The surface this minibinder covers belongs to a bacterial ABM domain-containing protein, at a place where strands, helices and loops come together. All structures and outcomes described here come from a computational model, and none has been tested experimentally.

Target sequence: MFVDLSFFELEEGMQPEFEQAFRVLIAAAREAEGCVSSELVRLDEAQRYVWVERWVSREAHNAFNERLFGELLPRLPDFERYARRLVERDGEGYVVI

Starting binder, 63 residues long: SDKLTPEEAQEKLKKGREAVEIILQRAEKMVERGFSPESVAGFLRFMAFHYKKFKRSIAQQAQ

Predicted complex (target, then binder):
């Protein structure tokens, strides 16, 4: 099982808008071939989230990521107002236990 | 396994360039709207990260 973790920090007060927009991404991920699970987790740290993705393979995740970059992210309304990636915290890999 | 033909790879890369143009237009709007440097940088890093993954996926399918 392949896992991808994406970390975000938001502008203060943008949590409802961010979560609502992310429903579109989560719904798309959950319908994609090879998706085991896709969840947005609100962290105890203020205004921080992690997108936890579980896929049958890296290739399945990569195929979804093509659609994410090419179709979904460019067209999300107001996405630029409330999302900053904490890329230094991101990670991906295979489950070992 | 099915590999991408050169024509298929070029079509995917063209779609990637179109997405980049939309992303650039949105970044310009963020600047015009007075978004903080951190917000603009975060947006650009987010999109650049996904663009790298997009290109890597196409390269893997084309080898």
């Amino acid at each position: 099982m392949f896992v991808d973790l994406s970390f975000f920090e938001l502008e203060e007060g943008m949590q409802p808008e961010f979560e609502q927009a992310f429903r579109v991404l989560i719904a798309a991920a959950r319908e994609a071939e090879g998706c085991v699970s896709s969840e947005l987790v609100r962290l105890d740290e203020a205004q921080r989230y992690v997108w936890v993705e579980r896929w049958v393979s890296r290739e399945a995740h990569n195929a979804f990521n093509e659609r994410l970059f090419g179709e979904l992210l460019p067209r999300l309304p107001d996405f630029e107002r409330y999302a900053r990636r904490l890329v230094e915290r991101d990670g991906e890999g295979y489950v070992v236990i | 396994s099915d590999k991408l033909t050169p024509e298929e790879a070029q079509e995917k890369l063209k779609k990637g360039r179109e997405a980049v143009e939309i992303i650039l237009q949105r970044a310009e709007k963020m600047v015009e709207r007075g978004f903080s440097p951190e917000s603009v940088a975060g947006f650009l890093r987010f999109m650049a990260f996904h663009y790298k993954k997009f290109k890597r996926s196409i390269a893997q399918q084309a080898q």

Each trial edits the best design so far, called the incumbent, and is compared with it. The starting design has no reliable placement on the target, so its residues have no contacts to describe.

Trial 1. What does Phe35Ile do, exchanging an aromatic ring in a binder loop for a branched aliphatic side chain?

Prediction: Expected affinity is essentially unchanged, and the starting design remains the incumbent. Neither version docks convincingly, so the tie says little about this loop.

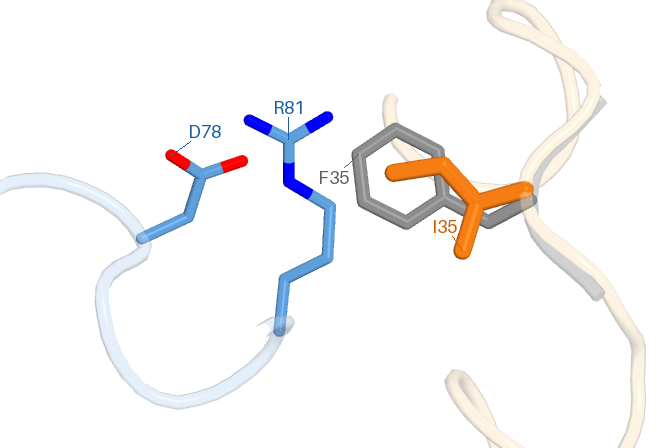
Phe35Ile is shown near target Asp78 and Arg81, with the old binder overlaid on the new pose, the old side chain gray, the new one orange and target residues blue. The close-ups each come from a single predicted structure, whose polar contacts are dashed; a bond that most other predictions lack is treated as absent in the text.

Trial 2. How does the binder fare with Ile22Tyr and Arg26Trp, which together put large aromatic groups on its first helix?

Prediction: The pair scores below the incumbent and is dropped. The binder's position is still uncertain, and the effects of the two edits cannot be separated here.

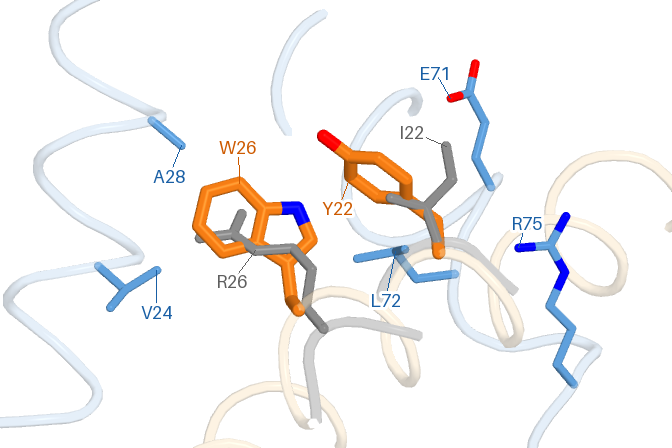
Ile22Tyr and Arg26Trp are overlaid near target Val24, Ala28, Glu71, Leu72 and Arg75.

Trial 3. What follows from Gly42Asp and Phe54Ser, which add a negative charge and remove a ring in the binder's second helix?

Prediction: Predicted affinity falls, and neither edit is kept. There is no dependable model of the interface to explain why.

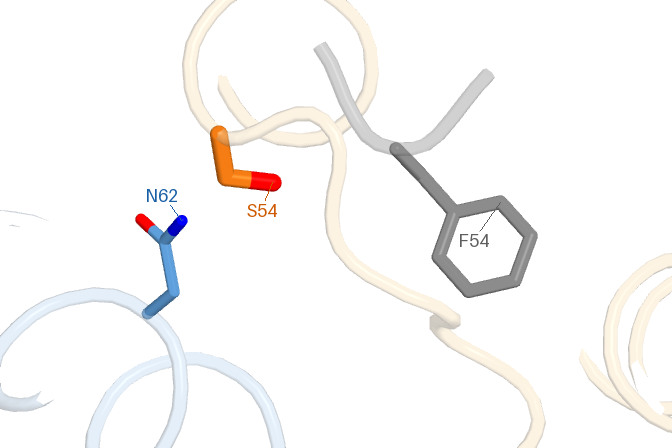
Phe54Ser appears near target Asn62, with the old binder laid onto the new pose.

Trial 4. What does Ile22Tyr do in the first helix when binder Arg26 is left in place?

Prediction: The calculation disfavors it. Tyrosine alone is enough to set the starting design back, although the docking is too uncertain to suggest a cause.

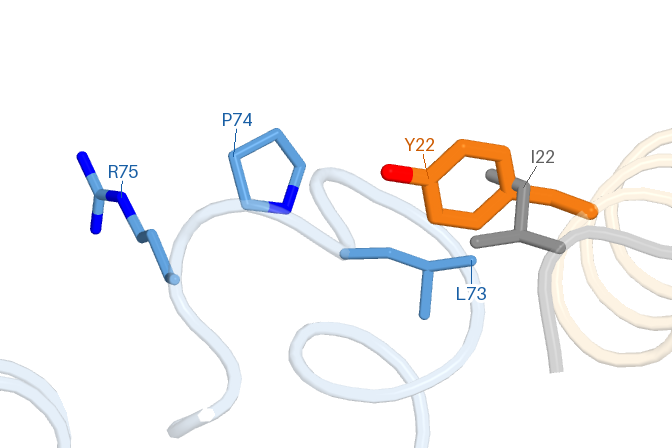
Ile22Tyr is shown with target Leu73, Pro74 and Arg75.

Trial 5. How does Arg26Val compare, replacing a long, positive side chain on the first helix with a short, nonpolar one?

Prediction: This edit is expected to reduce affinity and is set aside. Valine suits helices less well than arginine, which may contribute, but there are no trustworthy contacts to examine.

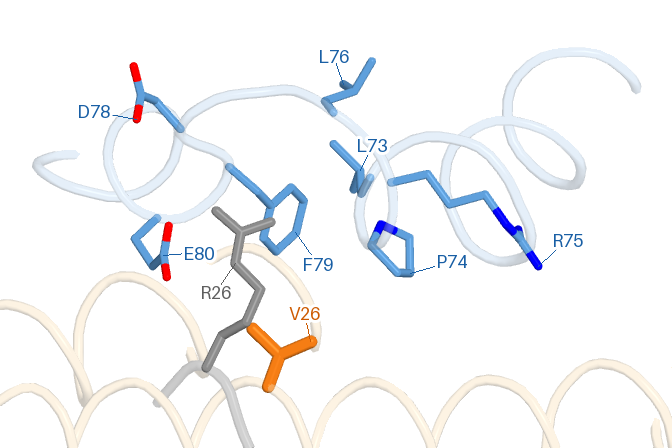
Arg26Val is shown with target Leu73, Pro74, Leu76, Phe79 and Glu80.

Trial 6. What happens with Phe54Lys, which puts a flexible, positive side chain in place of a ring on the second helix?

Prediction: The edit is predicted to be harmless but of no benefit, so the incumbent stands. Because the binder still lacks a settled position, this is weak evidence about what a formed interface would tolerate.

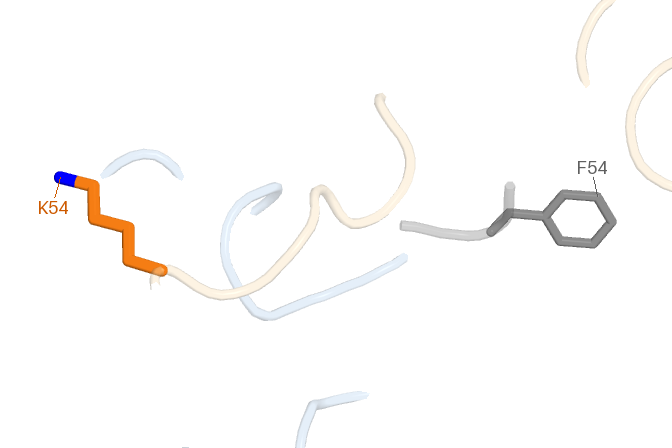
Phe54Lys is shown in overlay, with no target residue near enough to draw.

Trial 7. What comes of His50Tyr, which gives the second helix a larger aromatic ring in place of a small, polar one?

Prediction: Predicted affinity rises sharply, and this design becomes the incumbent. The binder now takes a defined position, with its Tyr50 resting against target Leu68, Phe69 and Leu73. These side chains form a hydrophobic patch. Tyrosine probably covers it better than histidine, whose ring nitrogens are costly to bury without hydrogen-bond partners, and so gives the helix an anchor.

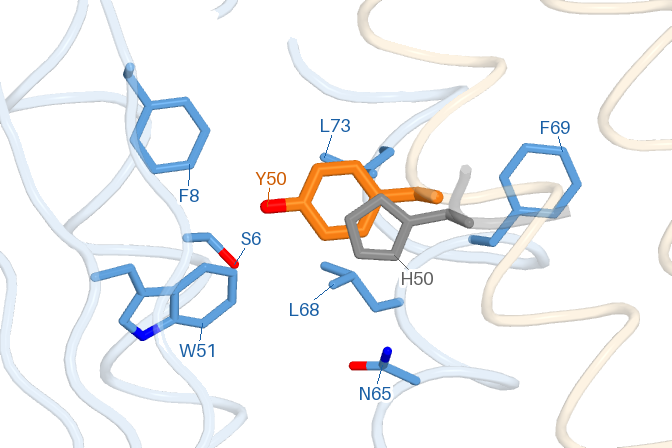
His50Tyr is shown among target Phe8, Trp51, Leu68, Phe69 and Leu73.

Trial 8. What is the effect of combining Phe43Lys and Phe54Met in the second helix? Binder Phe43 lies against target Glu80 and shares a backbone-to-backbone hydrogen bond with target Ala83, while binder Phe54 meets target Glu66 and Phe69.

Prediction: The combination scores far below the incumbent and is discarded. The binder can no longer be placed reliably. Flexible chains may be poor substitutes for the broad packing faces of the rings, but either edit, or both, could be responsible.

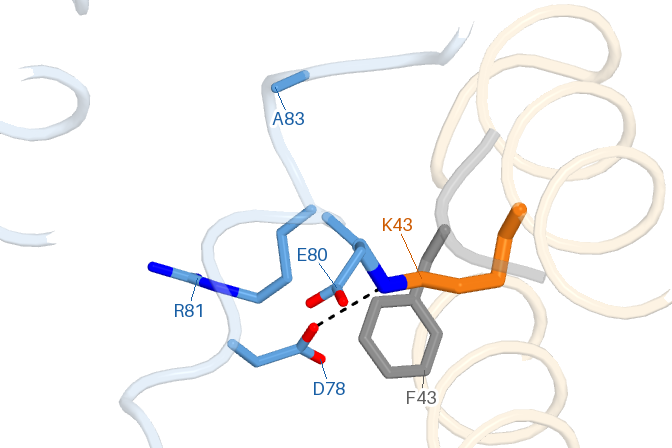
Phe43Lys is shown with target Asp78, Glu80, Arg81 and Ala83.

Trial 9. How does Ser57Tyr fare toward the end of the second helix? The binder's serine fits against target Asn62 and Glu66 and forms a hydrogen bond to the latter.

Prediction: It is predicted to be very harmful and is not kept. The tyrosine finds no lasting contact with the target, and the binder shifts position. This polar spot seems to suit a hydroxyl close to the backbone, whereas tyrosine holds its hydroxyl at the far end of a bulky ring.

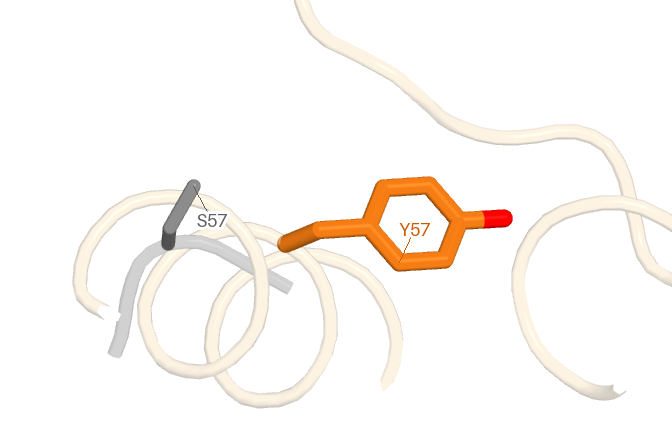
Ser57Tyr is shown with the old binder laid onto the new pose and no target residue within drawing range.

Trial 10. What do Lys15Val and Tyr50Phe do together? Binder Lys15, on the first helix, only grazes target Glu71, and binder Tyr50 sits on target Leu68, Phe69 and Leu73.

Prediction: The pair is expected to enhance affinity, and both edits pass into the new incumbent. Val15 just brushes target Gly70. Phe50 keeps target Leu68 and Leu73 but exchanges Phe69 for Phe8 and Trp51 on the target's strands. Elsewhere, binder Ser39, Phe46 and Phe49 gain contacts with target Arg84, Phe22 and Ser6, respectively. Shedding the hydroxyl may let the ring settle further into nonpolar surroundings, though the gain cannot be assigned to either edit alone.

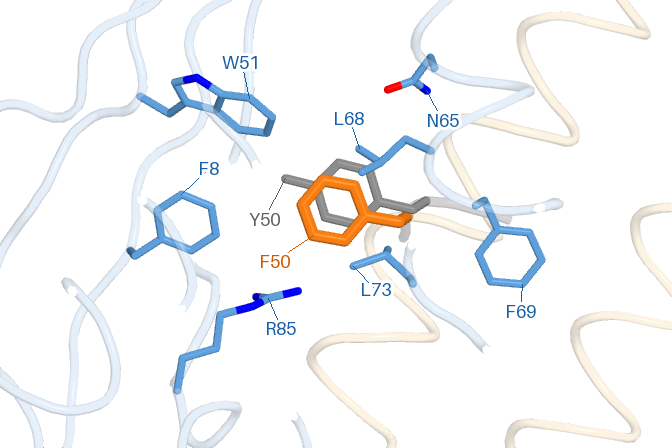
Tyr50Phe is shown among target Phe8, Trp51, Leu68, Phe69 and Leu73.

Trial 11. What does Phe43His do, placing a smaller, more polar ring where the binder's phenylalanine leans on target Glu80?

Prediction: The calculation strongly disfavors it, and the incumbent stays. The variant has no convincing position on the target. Since histidine is also aromatic, the likely need is for phenylalanine's size and nonpolar face, which can cover the carbon stretch of a glutamate side chain. That reading also fits the earlier pair containing Phe43Lys.

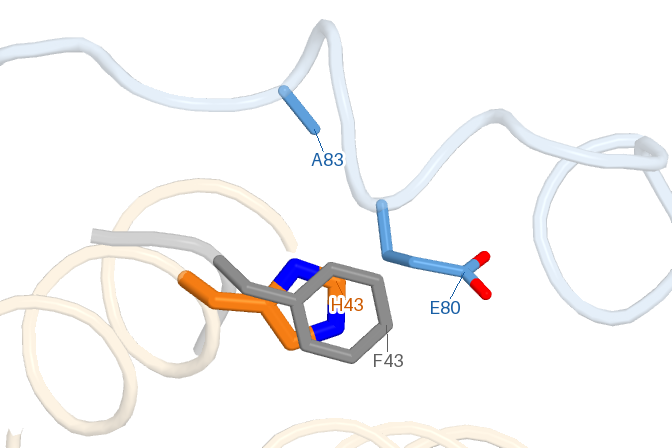
Phe43His is laid onto the earlier design's pose beside target Glu80 and Ala83.

Trial 12. How does the hydrophobic exchange Phe49Met compare? From the second helix, binder Phe49 reaches Ser6, Phe8 and Asp90 on the target's strands.

Prediction: Predicted affinity falls, so phenylalanine is retained. Methionine makes no persistent contact, and binder Phe46 also loses touch with target Phe22. A flat, rigid ring probably lies across the strands more steadily than a flexible chain, and may help hold its neighbors in place.

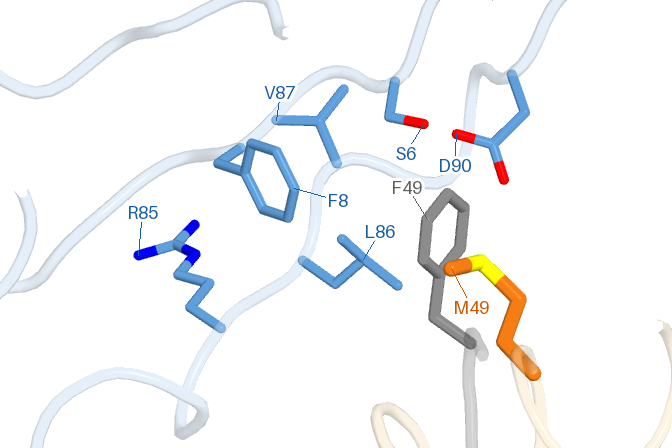
Phe49Met is shown with target Ser6, Phe8, Leu86 and Asp90.

Trial 13. What results from Arg26Phe? In the incumbent, binder Arg26 forms hydrogen bonds to the backbone of target loop residues Leu73, Pro74 and Leu76, plus a salt bridge with target Glu80.

Prediction: The edit is expected to reduce affinity greatly and is rejected. The docking becomes uncertain. Arginine can donate hydrogen bonds to exposed backbone carbonyls while pairing with an acid, and phenylalanine can do neither, which plausibly explains the loss. The tryptophan and valine tried earlier also lack this combination, though those designs had no defined interface.

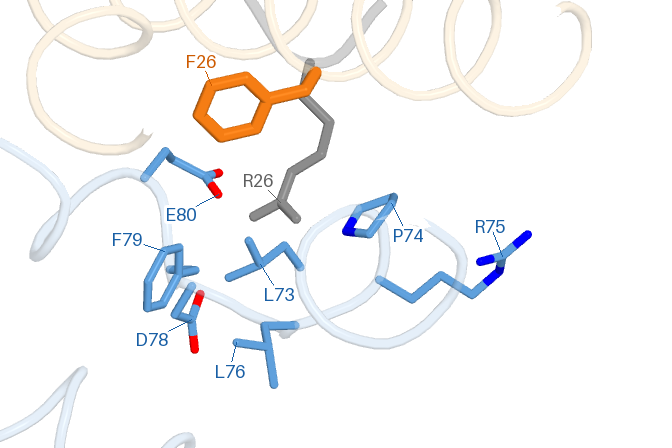
Arg26Phe is laid onto the earlier design's pose near target Leu73, Pro74, Leu76 and Glu80.

Trial 14. What happens when Arg26Leu is paired with Gly42Gln? Binder Arg26 engages the same target loop and Glu80, while binder Gly42 makes only glancing contact with target Ala83 and Arg85.

Prediction: This design scores far below the incumbent and is not carried forward. No reliable placement remains. Losing arginine's polar bonds could be explanation enough, and glutamine might add crowding, but its own effect is unknown.

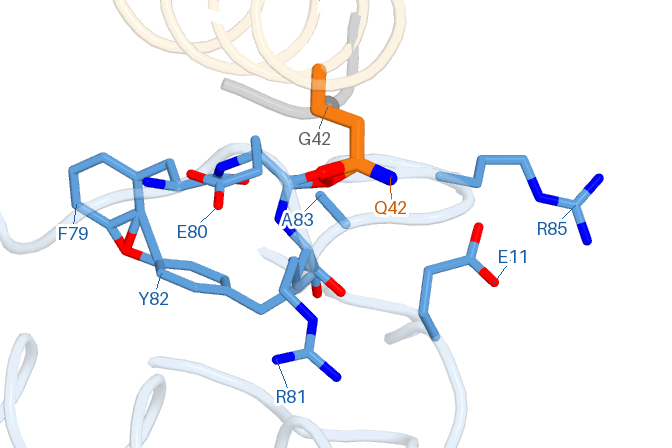
Gly42Gln is shown with target Phe79, Glu80, Tyr82, Ala83 and Arg85.

Trial 15. How does Val15Asp fare, introducing a negative charge where the binder's first helix lightly touches target Gly70?

Prediction: Predicted affinity falls steeply, and valine stays. Aspartate holds no steady contact. Binder Ser39 parts from target Arg84, while binder Phe35 comes against target Glu80. These changes do not readily explain so large an effect. Repulsion from nearby target Glu71 is one possibility, consistent with both lysine and valine being accommodated here.

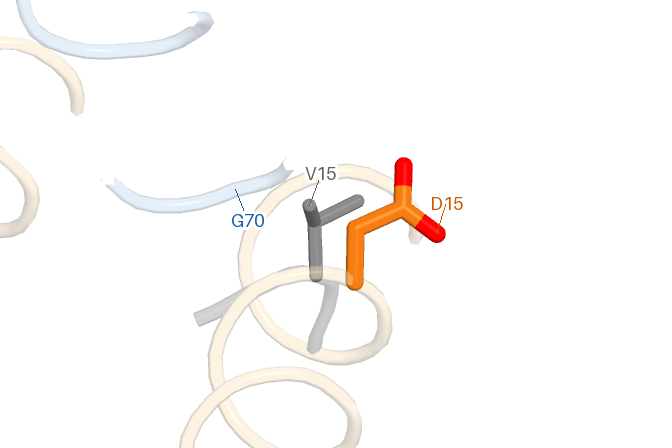
Val15Asp is shown beside target Gly70.

Trial 16. What does Gly16Tyr do, adding a large ring to the first helix where the binder's glycine skims target Phe69?

Prediction: The edit is predicted to be highly harmful and is dropped. Tyrosine does pack against target Phe69, but other contacts give way. Binder Lys12 loses its packing with target Glu66, binder Arg26 its hydrogen bond to the backbone of target Leu73, and binder Lys53 its salt bridge with target Asp90. The ring probably acts as a wedge, gaining a local contact at the expense of the wider fit.

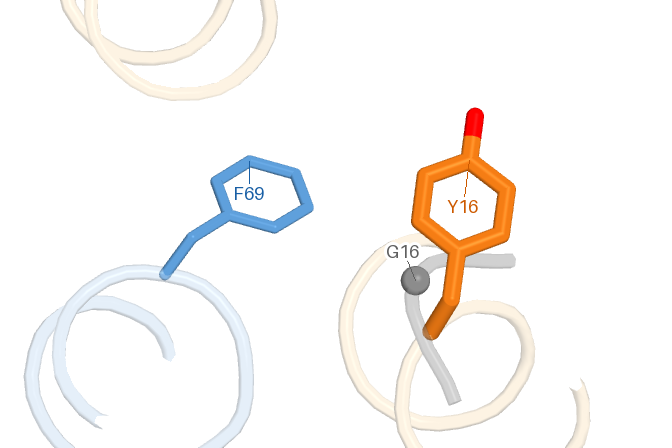
Gly16Tyr is shown beside target Phe69.

The best design overall is the incumbent from trial 10, which scores far above the start. It carries Lys15Val and His50Phe, the latter reached by way of tyrosine.

Final binder: SDKLTPEEAQEKLKVGREAVEIILQRAEKMVERGFSPESVAGFLRFMAFFYKKFKRSIAQQAQ

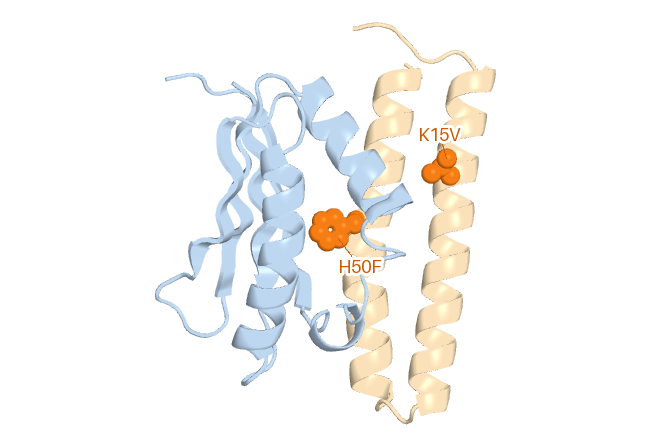
The final complex is shown with the target pale blue, the binder pale orange and the side chains that differ from the start as orange spheres.

For this target, the predictions favor a hydrophobic center bordered by polar bonds. Binder position 50 calls for a largely nonpolar aromatic ring: tyrosine is strongly preferred to histidine, and the best design has phenylalanine against target Phe8, Trp51, Leu68 and Leu73. Phenylalanine is also favored at binder position 43, beside target Glu80, and at position 49, over the strands. In the model, binder Phe46 and Met47 extend the packing to target Phe79, while binder Ala19, Val20, Ile23, Tyr51 and Phe54 gather around target Phe69, although no trial isolates their roles in this interface.

Around that center, the calculation favors arginine at binder position 26 for the target's loop backbone and Glu80, and a small hydrogen-bonding serine at position 57 beside target Asn62 and Glu66. Modelled salt bridges also link binder Lys12 to target Glu66, binder Lys53 to target Asp4 and Asp90, and binder Arg56 to target Asp90. On the binder, the predictions argue against bulky rings at positions 16 and 57, aspartate at 15, hydrophobic replacements at 26, polar residues at 43 and flexible methionine at 49.